# Swapping side chains in a nanobody against a DUF2993 protein

The target is a bacterial DUF2993 domain-containing protein.

Target sequence: MGFVKELKVGAVEAVFRNVELDFGLVVESFEIRGSGATVDLKSGGLQLPSPGHAKAVVTEGAIQALLTKQAPAQVRDFSVQISGGLIYVEAKAQVVVTIPVKAVCTIEIRDGKRLEVVLKQADVLGGAAKNLIESQLDKINPIFDVADLPIEVNLLSVEADGGRVVVLGDVVGVRR

Starting nanobody, numbered sequentially: EVQLVESGGGLVQAGGSLRLSCVASGITIEDHIMAWYRQPPGNERDWVATIVLELTLYADSVKGRFTVSRDNAKNTLYLQMNSLEPEDTATYYCWDDNNDIWGQGTLVTVSS

A model of the two together, with the target as the first chain:
Amino acid sequence: MGFVKELKVGAVEAVFRNVELDFGLVVESFEIRGSGATVDLKSGGLQLPSPGHAKAVVTEGAIQALLTKQAPAQVRDFSVQISGGLIYVEAKAQVVVTIPVKAVCTIEIRDGKRLEVVLKQADVLGGAAKNLIESQLDKINPIFDVADLPIEVNLLSVEADGGRVVVLGDVVGVRR
Amino acid sequence: EVQLVESGGGLVQAGGSLRLSCVASGITIEDHIMAWYRQPPGNERDWVATIVLELTLYADSVKGRFTVSRDNAKNTLYLQMNSLEPEDTATYYCWDDNNDIWGQGTLVTVSS
């Protein structure tokens, strides 16, 4: 009886709330669900013979807070609205005078690993205000990178609606 | 008067297809943010698809099965629905984000 002892588990569910990431983004909820997992009793490690599921929810308030935290003094009063696959960003830019800025963005997955906010349209007076918005996006992107997680995740889809971004992924293992 | 009028709804068997139309009058929709929403019986209104110029976006539940498009000459928004499932049963609404107006809706029933 020299075998390493293992537990076979029919289902695994974990839910984490208000997860603060290094760049200041707050993830409202992060769920992991797996079926048919093996737990190594010696190490406490978890093995998933089939990919599990991951779900993350980020609110428009969290994105607004991230933009505000990273903004230069010239860009203020961010408002973020998430609906219909789009992220609507409004702000006030102080260049020579105060100019309202409106931007329409998407959220996109890069290489199955990163989430980025991508500018699609801007309704601004003057190119300087647009450049400030683009510079702000460069500072916050990627807003999420799975390489920073202790679990191996492939990002599959993102949906932006109802005041939130929902990201789905496969959990293929647990990093040491 | 400014109106969006949906049509093309009906009863269809699972696996079938329908094409919904939304004709706009009193406004020109060519450069508007336009969307389809649906309301399943007894449930809240859910986003289905959005079109902005060349950009199309879809809810995960319909990706690969539904296609949104626009014919600017006819001032009409379309939703092509393929591989329909009973869960697609809903009243489908056309929405113009620029004017915040909705159509009256068209009922789609998918039977198993």

Every structure and effect described here comes from computer prediction, and none is measured.

## L55F and D97E

Problem: The binder's L55, in CDR2, rests against target K120, while D97, in CDR3, touches and hydrogen-bonds to target Y88. True or false: the L55F/D97E variant would outperform the starting design.

Solution: False, the two are predicted to roughly tie. F55 still meets K120, and E97 stays against Y88 without the hydrogen bond. Neither larger side chain finds a new partner.

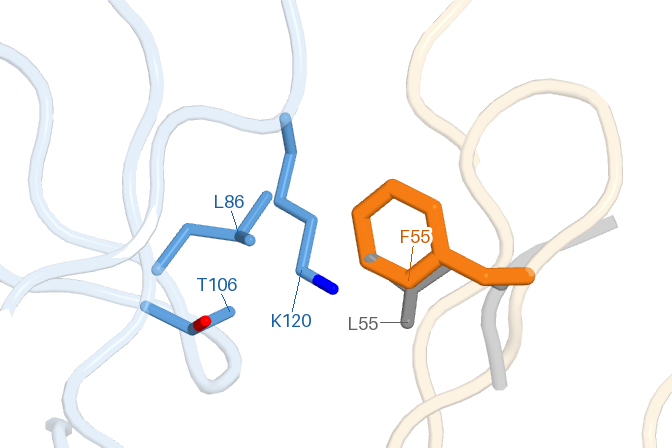
L55F near target L86, T106 and K120, with the old side chain gray, the new one orange and target residues blue. Here and below, any dashes link polar atoms that lie close in one sampled model; the description keeps to bonds found in a majority of the models.

## V52A

Problem: The binder's V52, in CDR2, only grazes target Q121. Is binding enhanced by V52A?

Solution: No, it is predicted to be diminished. A52 has no lasting target contact, and a new hydrogen bond from binder Y37 to target D161 does not compensate. Valine may fill space or support the loop in a way alanine cannot.

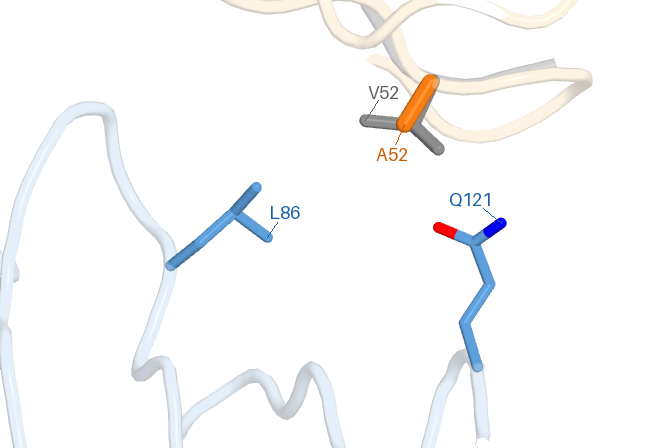
V52A near target L86 and Q121.

## I33F

Problem: The binder's I33, in CDR1, sits against target L86 and Y88. Does I33F render the binder less effective?

Solution: Yes, far less effective in the prediction, which yields no reliable placement on the target. Phenylalanine is also hydrophobic, but its broad, rigid ring may not fit where isoleucine does.

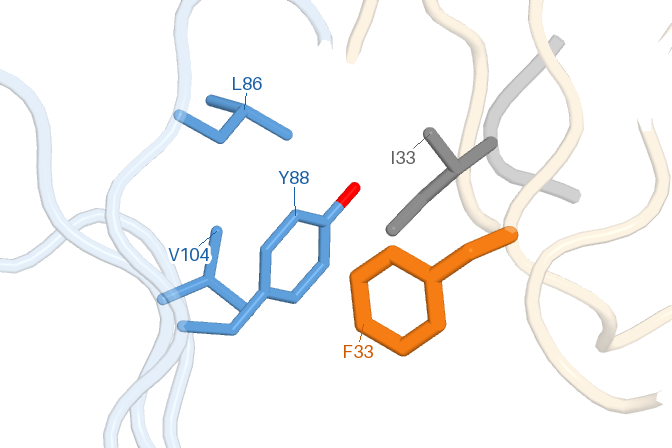
I33F near target L86, Y88 and V104.

## L55I and L57Y

Problem: In the binder's CDR2, L55 touches target K120, and L57 lies across target G85, L86 and T106. What is the net effect of L55I with L57Y?

Solution: A large predicted loss, with the binding arrangement left uncertain. Tyrosine may crowd the target surface, or isoleucine's branching may disturb the loop; the pair cannot tell us which.

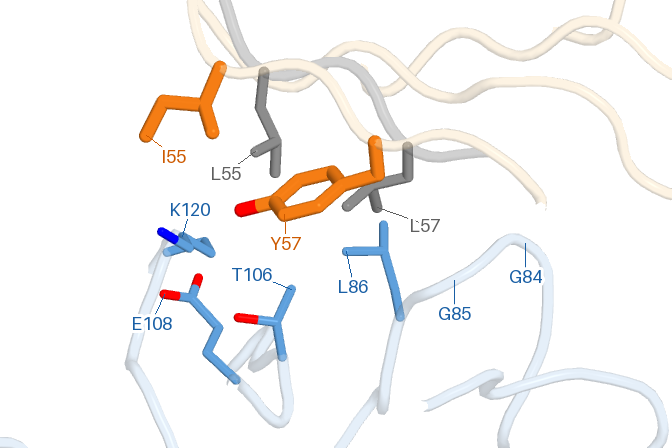
L55I and L57Y near target G85, L86, T106 and K120.

## L55F and L57I

Problem: The same binder leucines change, L55 beside target K120 and L57 over target G85, L86 and T106. Judge the L55F/L57I variant: does binding drop?

Solution: No, predicted binding climbs, and this design becomes the running best. F55 meets both T106 and K120, I57 keeps only G85, and binder V52 now reaches L86. Binder D97 loses its hydrogen bond to target Y88. The loop seems to share out its hydrophobic contacts more favorably, though neither swap can take sole credit.

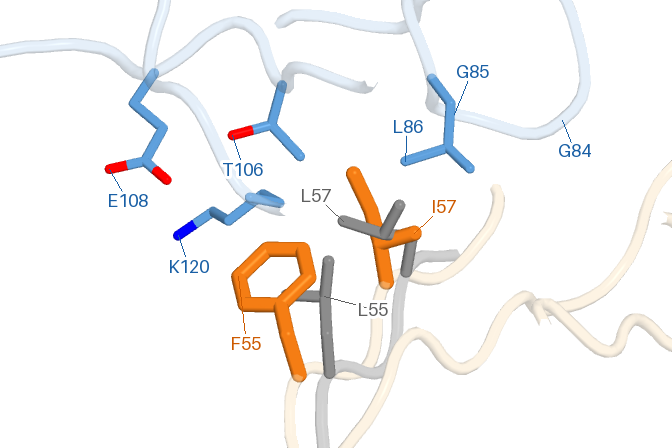
L55F and L57I near target G85, L86, T106 and K120.

## V52A and N98D

Problem: The binder's V52 now leans on target L86, while N98, in CDR3, has no stable target contact. True or false: V52A with N98D would outperform the running best.

Solution: False, it is predicted to underperform badly, and the complex becomes uncertain. Shortening V52 hurt before and plausibly costs the L86 contact here, but the added negative charge could also contribute.

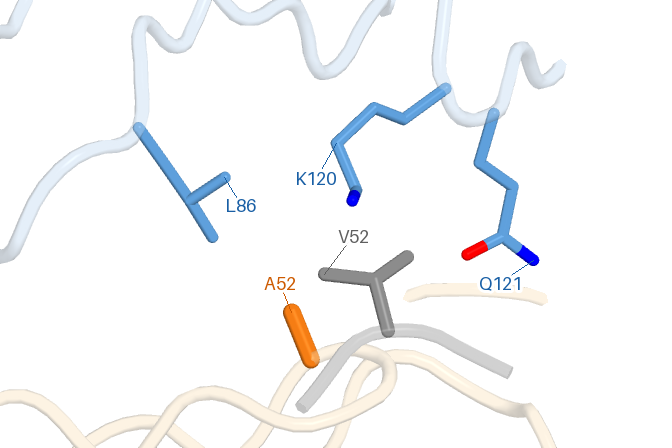
V52A near target L86, K120 and Q121.

## I33M and A59K

Problem: In the running best, I33 contacts target L86 and V104, and A59, in CDR2, just brushes target E159. Is binding enhanced by I33M with A59K?

Solution: No, predicted binding is greatly diminished, with no dependable docking. Lysine near glutamate looks attractive, but no salt bridge can be inferred here. Flexible methionine may fit poorly, or lysine may be too long.

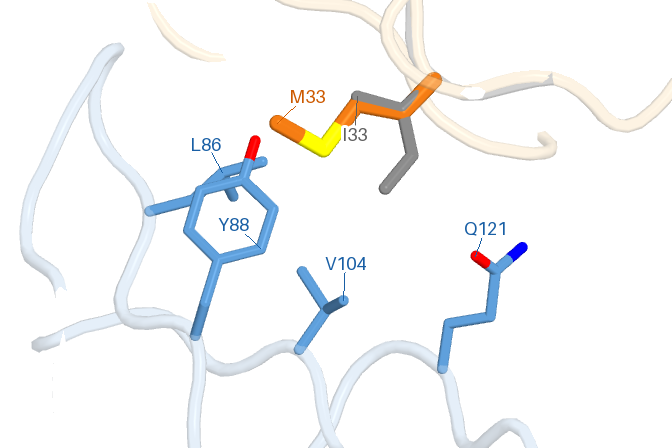
I33M, overlaid on the running best's pose, near target L86, Y88 and V104.

## F55Q and D97M

Problem: The binder's F55 lies against target T106 and K120, and D97 against target Y88. Does F55Q with D97M render the binder less effective?

Solution: Yes, it is predicted to be less effective. Q55 only skims K120, while M97 touches Y88 and target Q81. Binder Y37 gains hydrogen bonds to target D161 and the G84 backbone, but binder D60 loses its bond to target S157. Giving up the ring's nonpolar surface may outweigh the gains, although both swaps could matter.

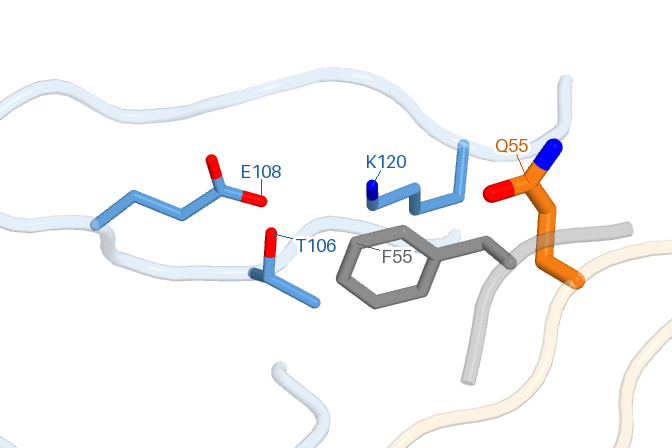
F55Q near target T106, E108 and K120.

## D97E

Problem: The binder's D97 rests on target Y88. What is the net effect of D97E alone?

Solution: Essentially no net effect is predicted, so the running best keeps D97. E97 still touches Y88, which binder I33 now reaches too. This position apparently tolerates either acid.

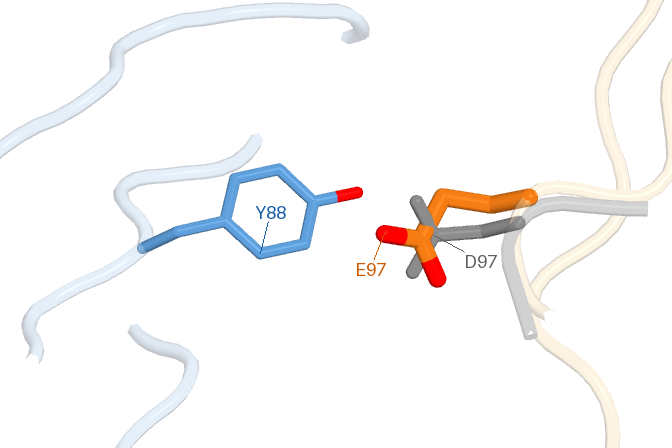
D97E beside target Y88.

## E54G

Problem: The binder's E54, in CDR2, makes no persistent contact with the target. Judge the E54G variant: does binding drop?

Solution: Yes, predicted binding drops. G54 stays clear of the target too, so contacts do not explain the loss. Glycine might loosen the loop that presents V52 and F55.

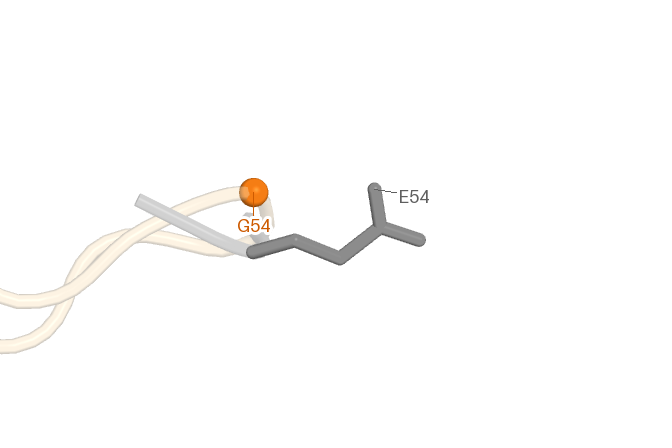
E54G, with no target residue close enough to draw.

## Y58D

Problem: The binder's Y58, also in CDR2, has no regular partner on the target. True or false: Y58D would outperform the running best.

Solution: True, it is predicted to outperform it, and this design becomes the running best. D58 finds no partner either, leaving the gain unexplained by contacts. An indirect effect on loop shape or charge is possible.

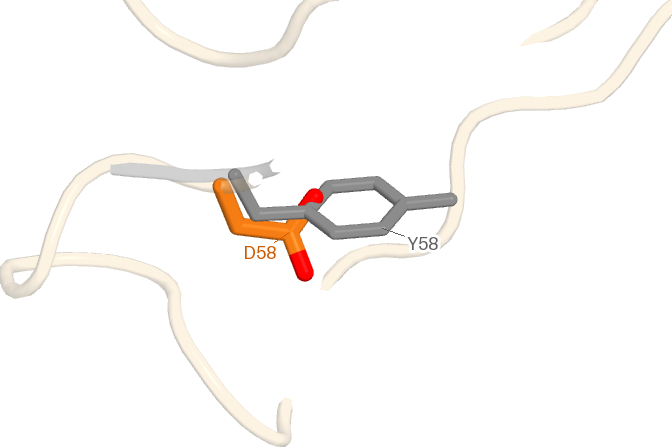
Y58D, with no target residue close enough to draw.

## I57R

Problem: The binder's I57 sits against target G85. Is binding enhanced by I57R?

Solution: No, predicted binding is sharply diminished, and the nanobody cannot be placed with confidence. Glycine lets a neighbor approach the target backbone closely, which probably suits a compact hydrophobic side chain better than a long, charged one.

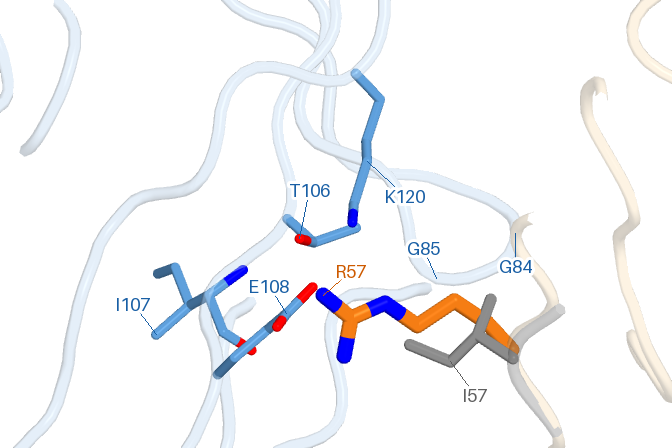
I57R, overlaid on the running best's pose, near target G85, T106, E108 and K120.

## I33S

Problem: The binder's I33 nestles against target L86 and V104. Does I33S render the binder less effective?

Solution: Yes, it is predicted to be much less effective, with no trustworthy orientation. Small, polar serine probably leaves this hydrophobic patch uncovered. Since phenylalanine also fares badly, shape seems to matter alongside hydrophobicity.

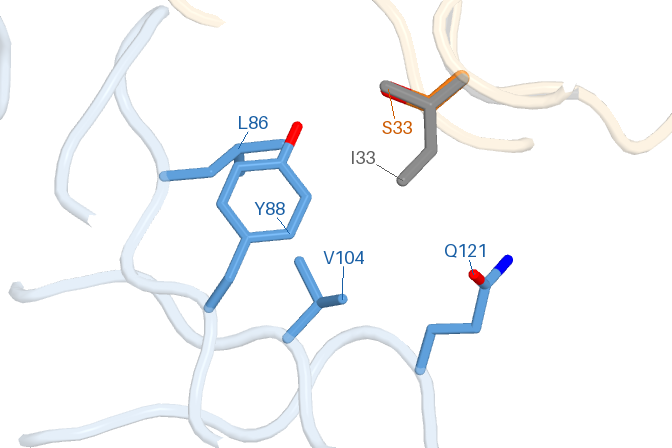
I33S, overlaid on the running best's pose, near target L86, Y88 and V104.

## I57P and D97S

Problem: The binder's I57 contacts target G85, and D97 contacts target Y88. What is the net effect of I57P with D97S?

Solution: A large net loss in predicted binding. P57 holds on to G85, but S97 hardly reaches Y88, and binder V52 comes away from target L86. Proline may distort CDR2 and serine may be too short; their effects are not separated.

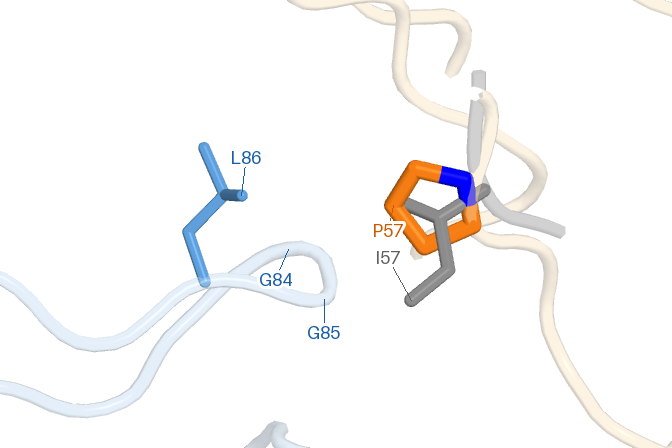
I57P near target G84, G85 and L86.

## F55W

Problem: In the running best, F55 spans target T106, E108 and K120. Judge the F55W variant: does binding drop?

Solution: Yes, predicted binding drops steeply. W55 retains only K120. The larger double ring probably cannot settle against T106 and E108, so more bulk gives less contact.

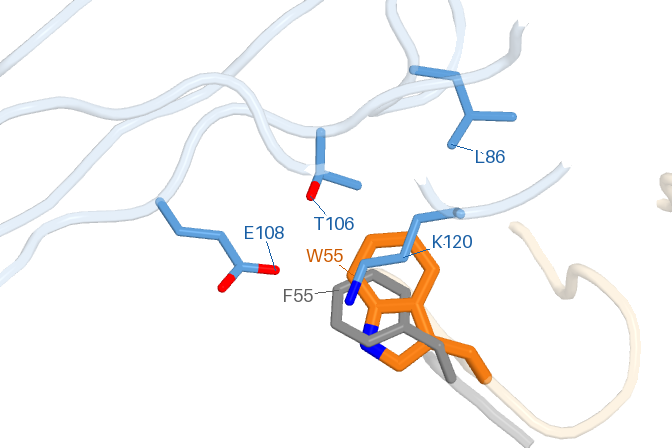
F55W near target T106, E108 and K120.

## V52D and F55D

Problem: The binder's V52 touches target L86, while F55 covers target T106, E108 and K120. True or false: V52D with F55D would outperform the running best.

Solution: False, it is predicted to fall far short, with no credible complex. D55 could in principle pair with K120, but E108 is nearby to repel it, and D52 would put charge against a leucine. Either could be responsible.

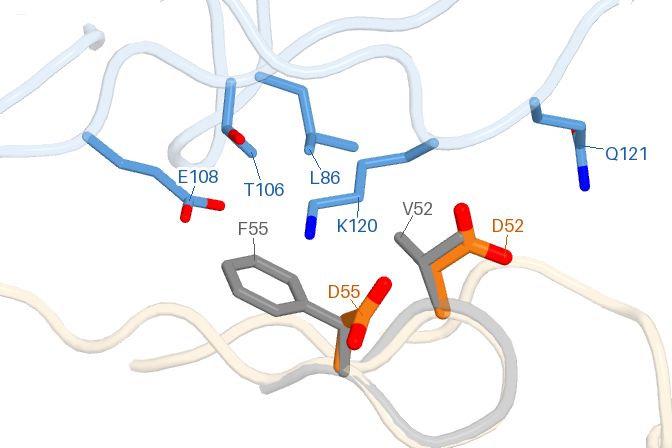
V52D and F55D, overlaid on the running best's pose, near target L86, T106, E108 and K120.

## The resulting design

The best design overall carries L55F, L57I and Y58D. It is predicted to bind far better than the start, with moderate confidence in the modelled interface.

Final sequence: EVQLVESGGGLVQAGGSLRLSCVASGITIEDHIMAWYRQPPGNERDWVATIVLEFTIDADSVKGRFTVSRDNAKNTLYLQMNSLEPEDTATYYCWDDNNDIWGQGTLVTVSS

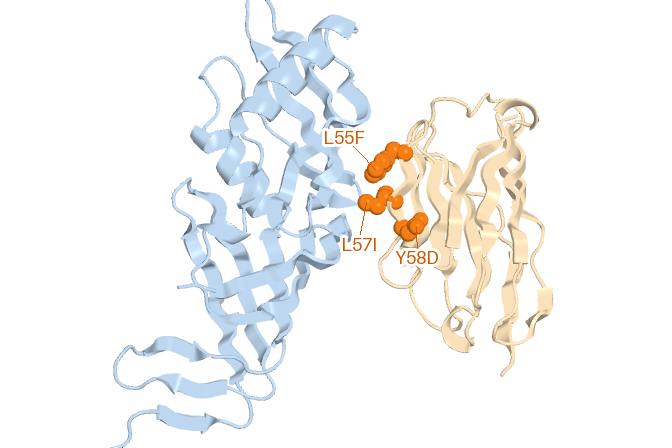
The final complex, with the target pale blue, the binder pale orange and the side chains that differ from the start as orange spheres.

## What this target wants

The predictions favor closely fitted hydrophobic side chains over the target's strands and G84–G85 loop. On the binder, that means isoleucine at 33 against target L86 and V104, valine at 52 against L86, and phenylalanine at 55 across T106, E108 and K120, paired with isoleucine at 57 against G85.

Around them, binder W47 lies against target G84, G85, E159 and D161. Binder T50 hydrogen-bonds to the G84 backbone and touches L86. Binder D60 hydrogen-bonds to target S157 and makes a backbone hydrogen bond with E159, despite their like charges. These positions are never swapped, so their preferences remain untested.

At binder position 97, aspartate and glutamate serve about equally against target Y88. Away from direct contact, the predictions favor aspartate over tyrosine at 58 and glutamate over glycine at 54.

The single swaps to avoid in the binder are phenylalanine or serine at 33, alanine at 52, tryptophan at 55 and arginine at 57. Designs with polar replacements at 55, or tyrosine or proline at 57, also fare poorly, though only in combination with other swaps. Overall, the predictions favor a snug fit over added bulk or charge at the hydrophobic contacts.